Q: The target is the autoproteolytic subunit of translesion error-prone DNA polymerase V from Alphaproteobacteria, possibly just one domain of it.

Target sequence: MLDSISYIGPIHSGLALSLPLAPSKVHCGFPSAAEDWLEDKLDLNQKLIKSPSSTFLFRVEGESMTGVGINDGDLLIVDRSIMPKHGKVVVAMVGGDMTVKRLNLKSNPPQLDPANPHFKSITEEFTVWGVVTSSITEL

Starting nanobody, numbered sequentially along the chain: EVQLVESGGGLVQAGGSLGLSCSASGLDFGLDTFGWYRQAPGKQREFVARITNVAFIKYADTVKGRFTISRDNAKNTVYLQMNSLKPEDTAVYYCSSKNYRGEQYWGQGTLVTVSS

Backbone model:
């Protein structure tokens, strides 16, 4: 069974937003000093979006990619400026429908592989729409 | 402005070979699907071959095994190598591009004549 994804839109540019990044020792407890906490900063847009004019958002509808941490309801950050290479997670067009799969260029012809053993590879003709660079899961 | 310019057409004897080129500009070459179509006099334009941006290739049954489509993203050029040509391959050959929105563009065509 094919999953689907929903196109949301292009990345919307906004003001820079640098947020504190916790020190690496946080996973063992609270930070030892608040100043260490505040000196490491991260802007998620700058971290995750390399090419804003070529970057788009999709919503995942299905479970074919759960083996790589892409879950139903997730947001996908998709960059159209990245060359699709073997092993990349891609948004692809198959028969007018969009799907998210792993690109397999080692097969002949190329195919689209799920990251879930309950799903089958797609061997039908496809084009790659863009390369998935990140997924975002809301808890 | 999208432009597709075919070249390489001409007269060739049956059994011969001919290579066509299609130079593309005004589009995002590396993301688009390209194809070759042909139209013989008095006939409808028919599909010959296409190649996606990840080199998924399809041929019409009538040319499979004799024609080879390829693309060179560095030169923004699509090729059609035609071998073992037959008189029924005589046609105007058109280059086509199709983008992710489904918009399709066409070249002016190049005439291939295969004499018996």
């Amino acid at each position: 069974m094919l999953d689907s994804i929903s196109y949301i839109g292009p990345i919307h540019s906004g003001l820079a937003l640098s947020l504190p990044l916790a020190p690496s020792k946080v996973h063992c407890g609270f930070p030892s000093a608040a100043e260490d906490w505040l000196e490491d900063k991260l802007d998620l847009n700058q971290k995750l979006i390399k090419s804003p004019s070529s970057t788009f958002l999709f919503r995942v509808e299905g479970e074919s990619m759960t083996g790589v941490g892409i879950n139903d309801g997730d947001l996908l950050i998709v960059d159209r400026s990245i060359m699709p290479k073997h092993g990349k997670v891609v948004v692809a067009m198959v028969g007018g429908d969009m799907t998210v799969k792993r690109l397999n260029l080692k097969s002949n012809p190329p195919q689209l592989d799920p990251a879930n053993p309950h799903f089958k590879s797609i061997t039908e003709e496809f084009t790659v729409w863009g390369v998935v660079t990140s997924s975002i899961t809301e808890l | 402005e999208v432009q597709l310019v075919e070249s390489g057409g001409g007269l060739v004897q049956a059994g011969g070979s001919l290579g066509l080129s299609c130079s593309a500009s005004g589009l995002d070459f590396g993301l688009d699907t390209f194809g070759w179509y042909r139209q013989a006099p008095g006939k409808q334009r028919e599909f010959v071959a296409r190649i996606t941006n990840v080199a998924f290739i399809k041929y019409a049954d009538t040319v499979k095994g004799r024609f080879t489509i390829s693309r060179d993203n560095a030169k923004n050029t699509v090729y059609l190598q035609m071998n073992s040509l037959k008189p029924e391959d005589t046609a105007v050959y058109y280059c086509s591009s199709k983008n992710y929105r489904g918009e399709q563009y066409w070249g002016q065509g190049t005439l291939v004549t295969v004499s018996s």

A: All structures and binding outcomes here are computer predictions, not measurements.

Q: What does N53L/A55V do to the nanobody?

A: The variant scores far below the starting design. In the binder's CDR2, N53 hydrogen-bonds to the backbone of target V128, while A55 only grazes target P110. A leucine side chain cannot make that bond, which may explain the drop, though valine's extra bulk could contribute. The variant has no reliable pose, so its contacts are unknown.

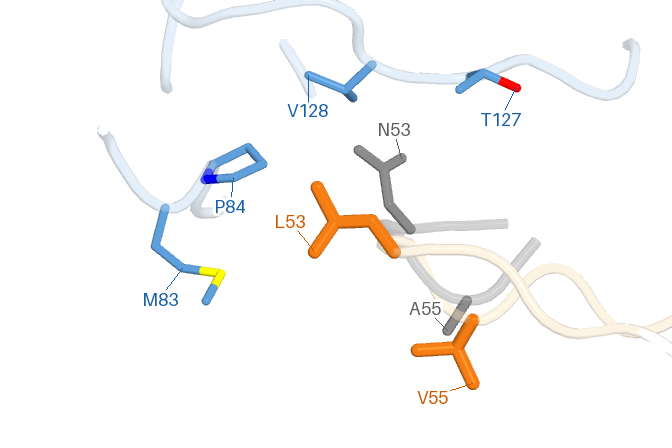
N53L/A55V near target P84, T127 and V128, with old side chains in gray, new ones in orange and target residues in blue. The close-ups each come from a single predicted structure, whose polar contacts are dashed; the text goes by what most predictions agree on, which may be fewer bonds.

Q: What about L31F/V54F?

A: Predicted affinity decreases sharply. Binder L31, in CDR1, lies against target R80, and binder V54 nestles among target P84, F126 and V128. Phenylalanine keeps both positions hydrophobic but needs more room. Crowding is a plausible cause, although the binding mode is too uncertain to show it.

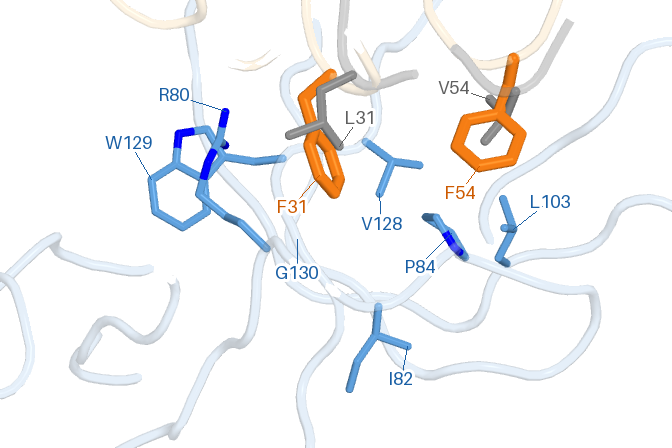
L31F/V54F with target R80, P84, L103 and V128.

Q: How does L31R/R50K compare?

A: It is inferior to the start by the score. Binder R50, in CDR2, rests on target E125 and forms a salt bridge with it. Lysine keeps the charge but has less reach, while arginine at 31 brings a positive charge toward target R80. Either could hurt, and there is no dependable structure to consult.

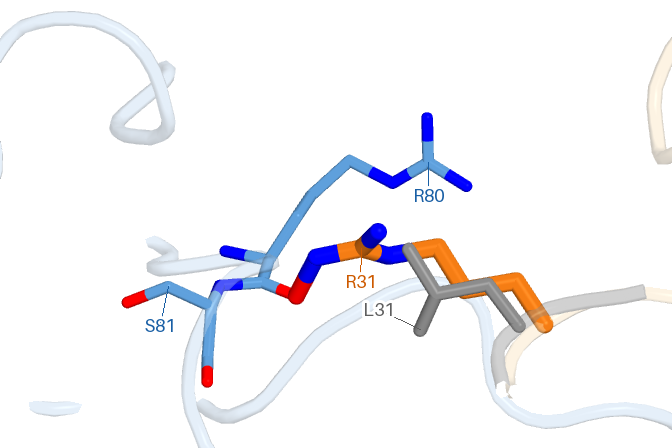
L31R beside target R80 and S81.

Q: And N53L/V54Y?

A: This pair is expected to reduce affinity. It removes the polar side chain facing the target's V128 backbone and puts a large ring where valine fits against target P84 and F126. The placement is unresolved, so lost bonding and crowding are both inferences.

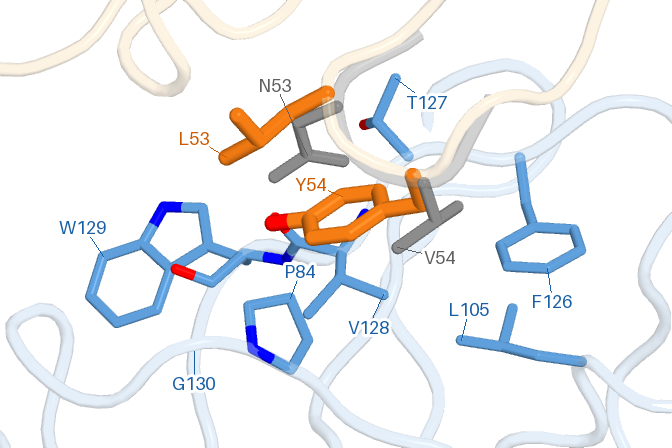
N53L/V54Y laid onto the earlier design's pose, near target P84, F126 and V128.

Q: What happens with R50H/F56K?

A: It scores well below the start. Binder F56, in CDR2, spreads its ring across target P109, P110, E124, E125 and F126. Lysine lacks that flat face, and histidine at 50 is too short and too rarely charged to be a likely substitute in the salt bridge. No convincing complex emerges.

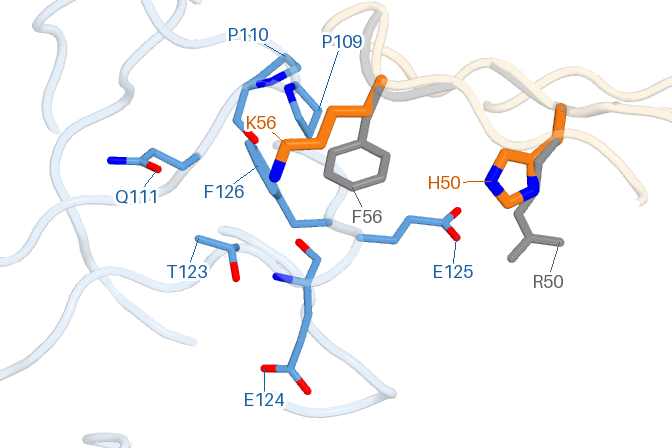
R50H/F56K laid onto the earlier design's pose, near target P109, P110, E125 and F126.

Q: What about R50Y/F56T at those same positions?

A: Predicted affinity decreases steeply. Tyrosine offers target E125 no positive charge, and threonine is probably too small to cover the patch that F56 occupies. With an uncertain pose and both positions changed, the effects cannot be separated.

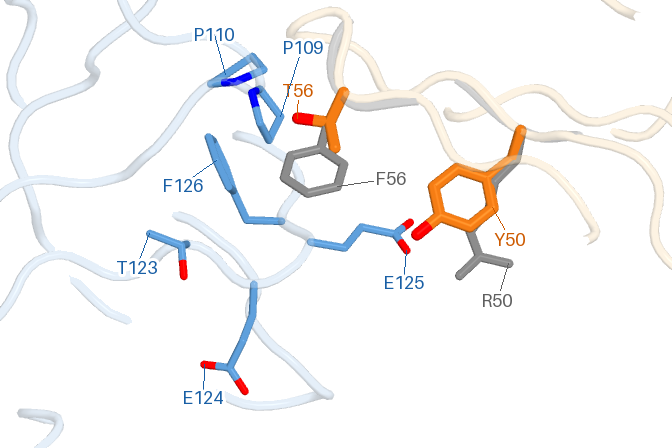
R50Y/F56T laid onto the earlier design's pose, near target P109, P110, E125 and F126.

Q: How does L31H/F56R fare?

A: It scores above the start and becomes the best design so far, so both mutations carry forward. Binder H31 keeps leucine's contact with target R80, reaches W129, and hydrogen-bonds to the backbone of both. Binder R56 still lies against target P109, P110 and F126, trading packing on E124 and E125 for hydrogen bonds to the backbone of P110, T123 and E124.

Elsewhere, binder D28 gains a salt bridge to target R80, while binder T52 loses its bond to the target's F126 backbone. Both new side chains combine packing with polar bonding, which may suit these exposed backbone groups, but neither can be credited alone.

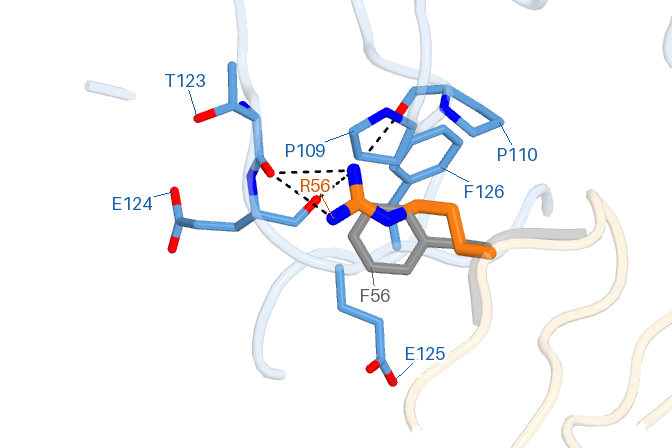
F56R with target P109, P110, T123, E124 and F126.

Q: What does R50N/Y100W do on that background?

A: Predicted affinity is essentially unchanged, and the mutations are not kept. Binder N50 replaces the packing and salt bridge at target E125 with a hydrogen bond. In CDR3, W100 touches target M93, M98 and W129, just as Y100 does in the best design so far. Backbone bonds from binder H31 to target W129 and from binder R56 to target E124 disappear. The salt bridge seems dispensable here, unless tryptophan offsets its loss.

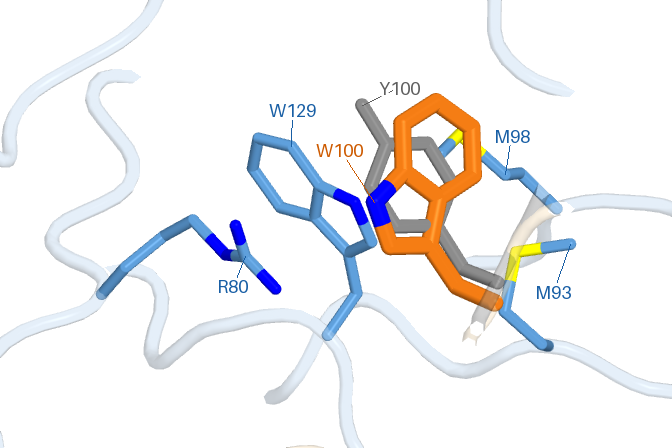
Y100W with target R80, M93, M98 and W129.

Q: And R50G/Y100K?

A: The variant is far inferior by the score, with no trustworthy pose. Glycine leaves no side chain to meet target E125. Lysine replaces a ring with a charged chain beside the target's two methionines and W129, probably a poor match for that hydrophobic surface.

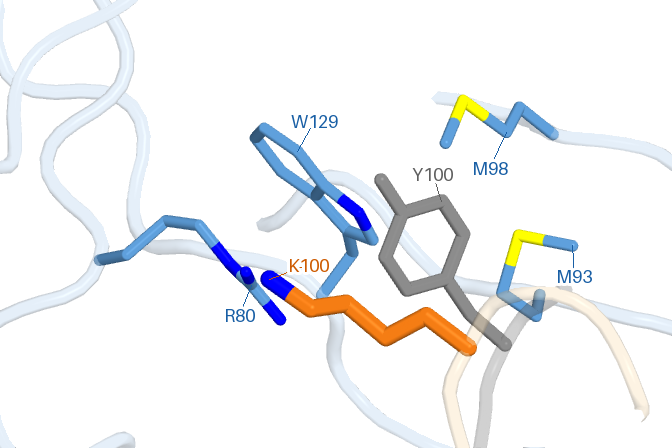
Y100K laid onto the earlier design's pose, near target M93, M98 and W129.

Q: What comes of N53L/V54F?

A: It is expected to reduce affinity greatly. Binder N53 now both touches target V128 and bonds to its backbone, and V54 still sits among target P84, F126 and V128. The new contacts cannot be read reliably. Every variant with leucine at 53 or a ring at 54 scores lower, suggesting a close fit along this target strand, though none tests either change alone.

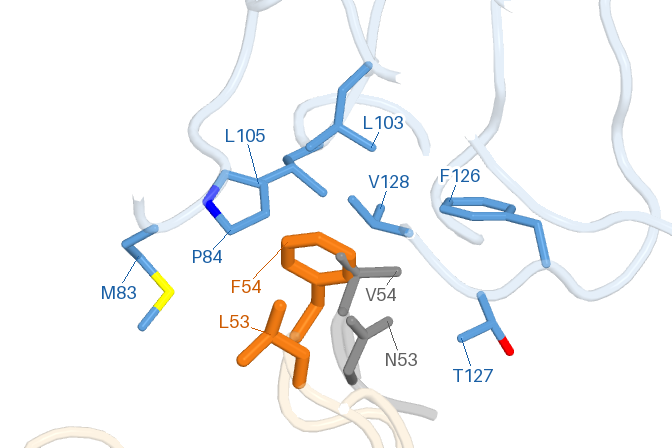
N53L/V54F with target P84, F126, T127 and V128.

Q: How about T33N/Y100F?

A: This scores far below the best design so far. Binder T33, in CDR1, merely brushes target T127, and Y100F removes only a hydroxyl from the ring facing target M93, M98 and W129. The old contacts do not explain so large a drop, and the new ones are uncertain.

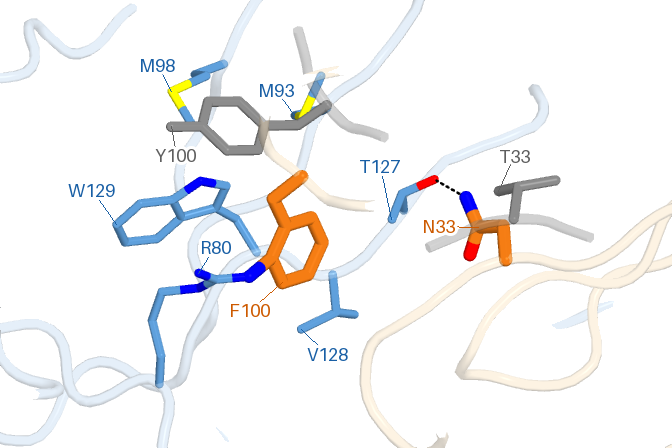
T33N/Y100F with target M93, M98, T127 and W129.

Q: What is the result of D28S/Y100R?

A: Predicted affinity decreases substantially, and the model finds no settled arrangement. Serine removes the CDR1 charge that pairs with target R80. Arginine at 100, like lysine, brings a positive charge to a hydrophobic patch near that same target arginine. Both changes plausibly cost something.

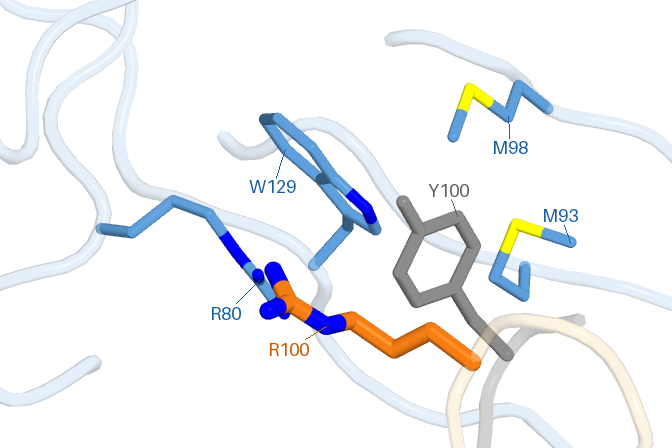
Y100R laid onto the earlier design's pose, near target R80, M93, M98 and W129.

Q: What about R50S/R56K?

A: By the score it is markedly inferior. Binder S50 hardly reaches target E125, and the salt bridge is gone. Binder K56 keeps the backbone bonds to target P110 and T123 and gains packing on E124 and E125, but loses the E124 bond and the P109 contact. Binder T52 picks up contact with target F126. The weakened hold on E125 from position 50 may matter, as may exchanging arginine's flat end group for lysine's small tip.

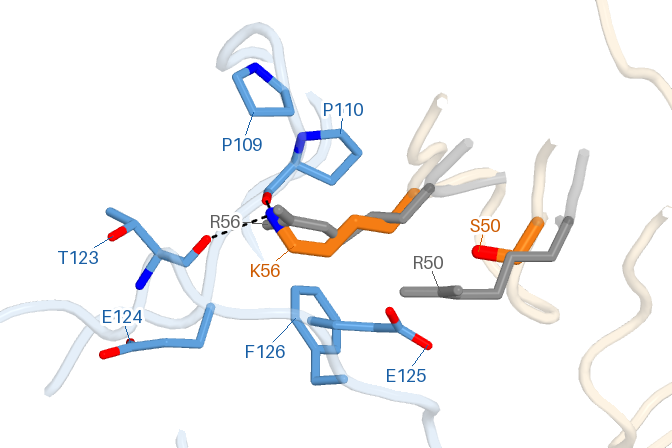
R50S/R56K with target P110, T123, E124 and E125.

Q: And D28Q/T52K?

A: A large reduction in affinity is expected. Neutral glutamine cannot keep the salt bridge to target R80. Binder T52, in CDR2, fits against target E125 and T127, where a long lysine may be hard to accommodate despite the nearby negative charge. Without a credible pose, both explanations remain tentative.

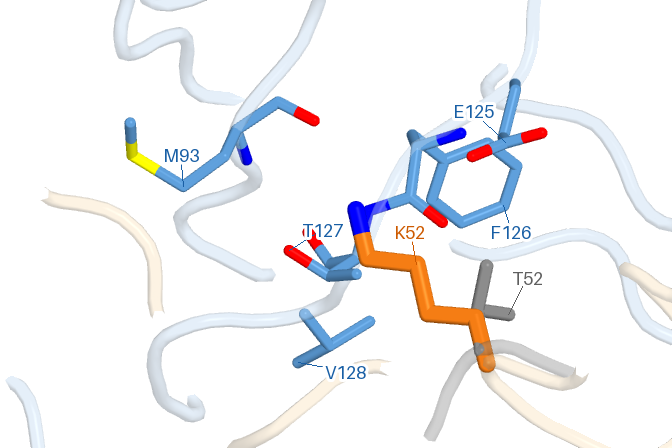
T52K laid onto the earlier design's pose, near target E125, F126 and T127.

Q: How does R56H/Y100F do?

A: Predicted affinity increases, making this the best design so far, with both mutations kept. Binder H56 retains arginine's three backbone bonds and its packing on target P109, P110 and F126, and also covers E124 and E125. A polar ring seems to unite the advantages of phenylalanine and arginine. Binder T52 regains its bond to the target's F126 backbone and also packs against that residue.

Binder F100 keeps contact with target W129 but loses both methionines. Y100F is thus tolerated here, which casts suspicion on T33N in the earlier pairing without proving it responsible.

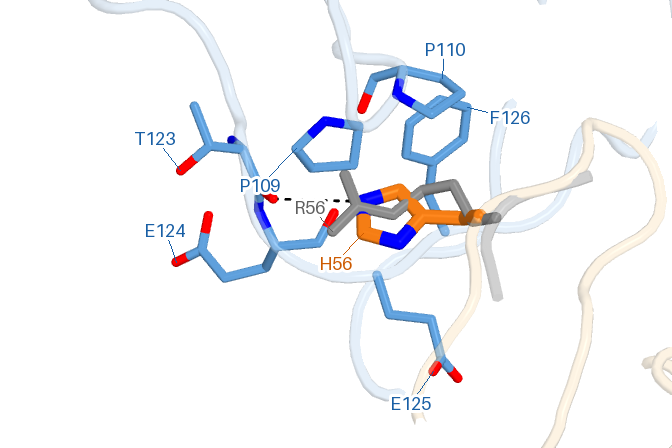
R56H with target P109, P110, T123, E124, E125 and F126.

Q: What does H56W/F100W do?

A: It is superior by the score, and both mutations are kept. Binder W56 covers the same target residues as histidine and retains the backbone bond to T123, while losing those to P110 and E124. Binder W100 stays on target W129 and recovers contact with M98. Broader rings may more than repay the lost hydrogen bonds, though their separate contributions are unknown.

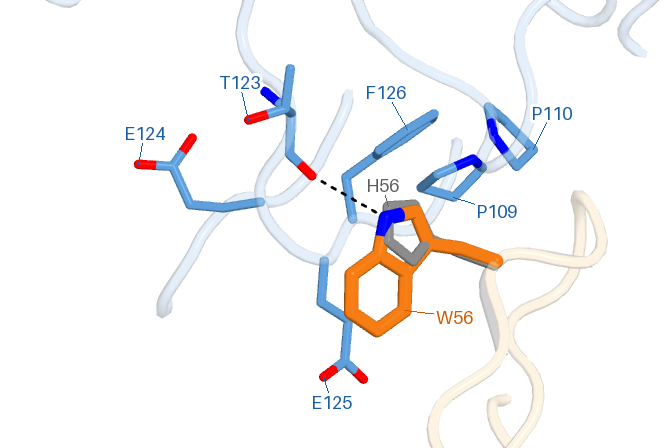
H56W with target P109, P110, T123, E124, E125 and F126.

Q: Which design is best overall?

A: That last variant, which carries L31H/F56W/Y100W relative to the start. It scores far above the starting nanobody, and its interface is predicted with confidence.

Final sequence: EVQLVESGGGLVQAGGSLGLSCSASGLDFGHDTFGWYRQAPGKQREFVARITNVAWIKYADTVKGRFTISRDNAKNTVYLQMNSLKPEDTAVYYCSSKNWRGEQYWGQGTLVTVSS

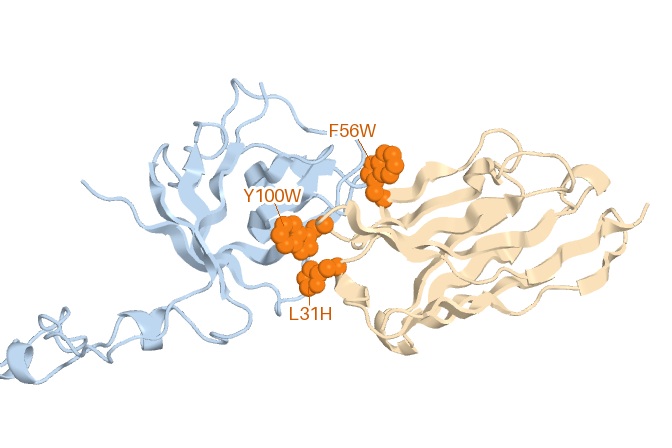
The whole final complex, with the target in pale blue, the binder in pale orange and side chains that differ from the start as orange spheres.

Q: What does this target want from a binder?

A: The predictions favor a CDR2 that follows target E125 through V128 closely. Binder T52 and N53 supply small polar residues that bond to the backbone of target F126 and V128, and a compact hydrophobic V54 fits among target P84, L103, F126 and V128. Position 50 favors a partner for target E125: arginine, or possibly asparagine.

Binder position 56 favors a flat side chain that can donate a hydrogen bond, covering the target's two prolines and F126 while reaching the T123 backbone. Position 100 favors an aromatic ring against target W129 and M98. The best design has tryptophan at both. In CDR1, an acidic D28 and a polar ring at H31 hold target R80.

The predictions argue against leucine at 53, rings at 54, lysine at 52 or 56, threonine at 56, positive charge at 31 or 100, very small residues at 50, and removing the charge at 28. Because every variant changes two positions, these are patterns across pairs and leave each single mutation's effect uncertain.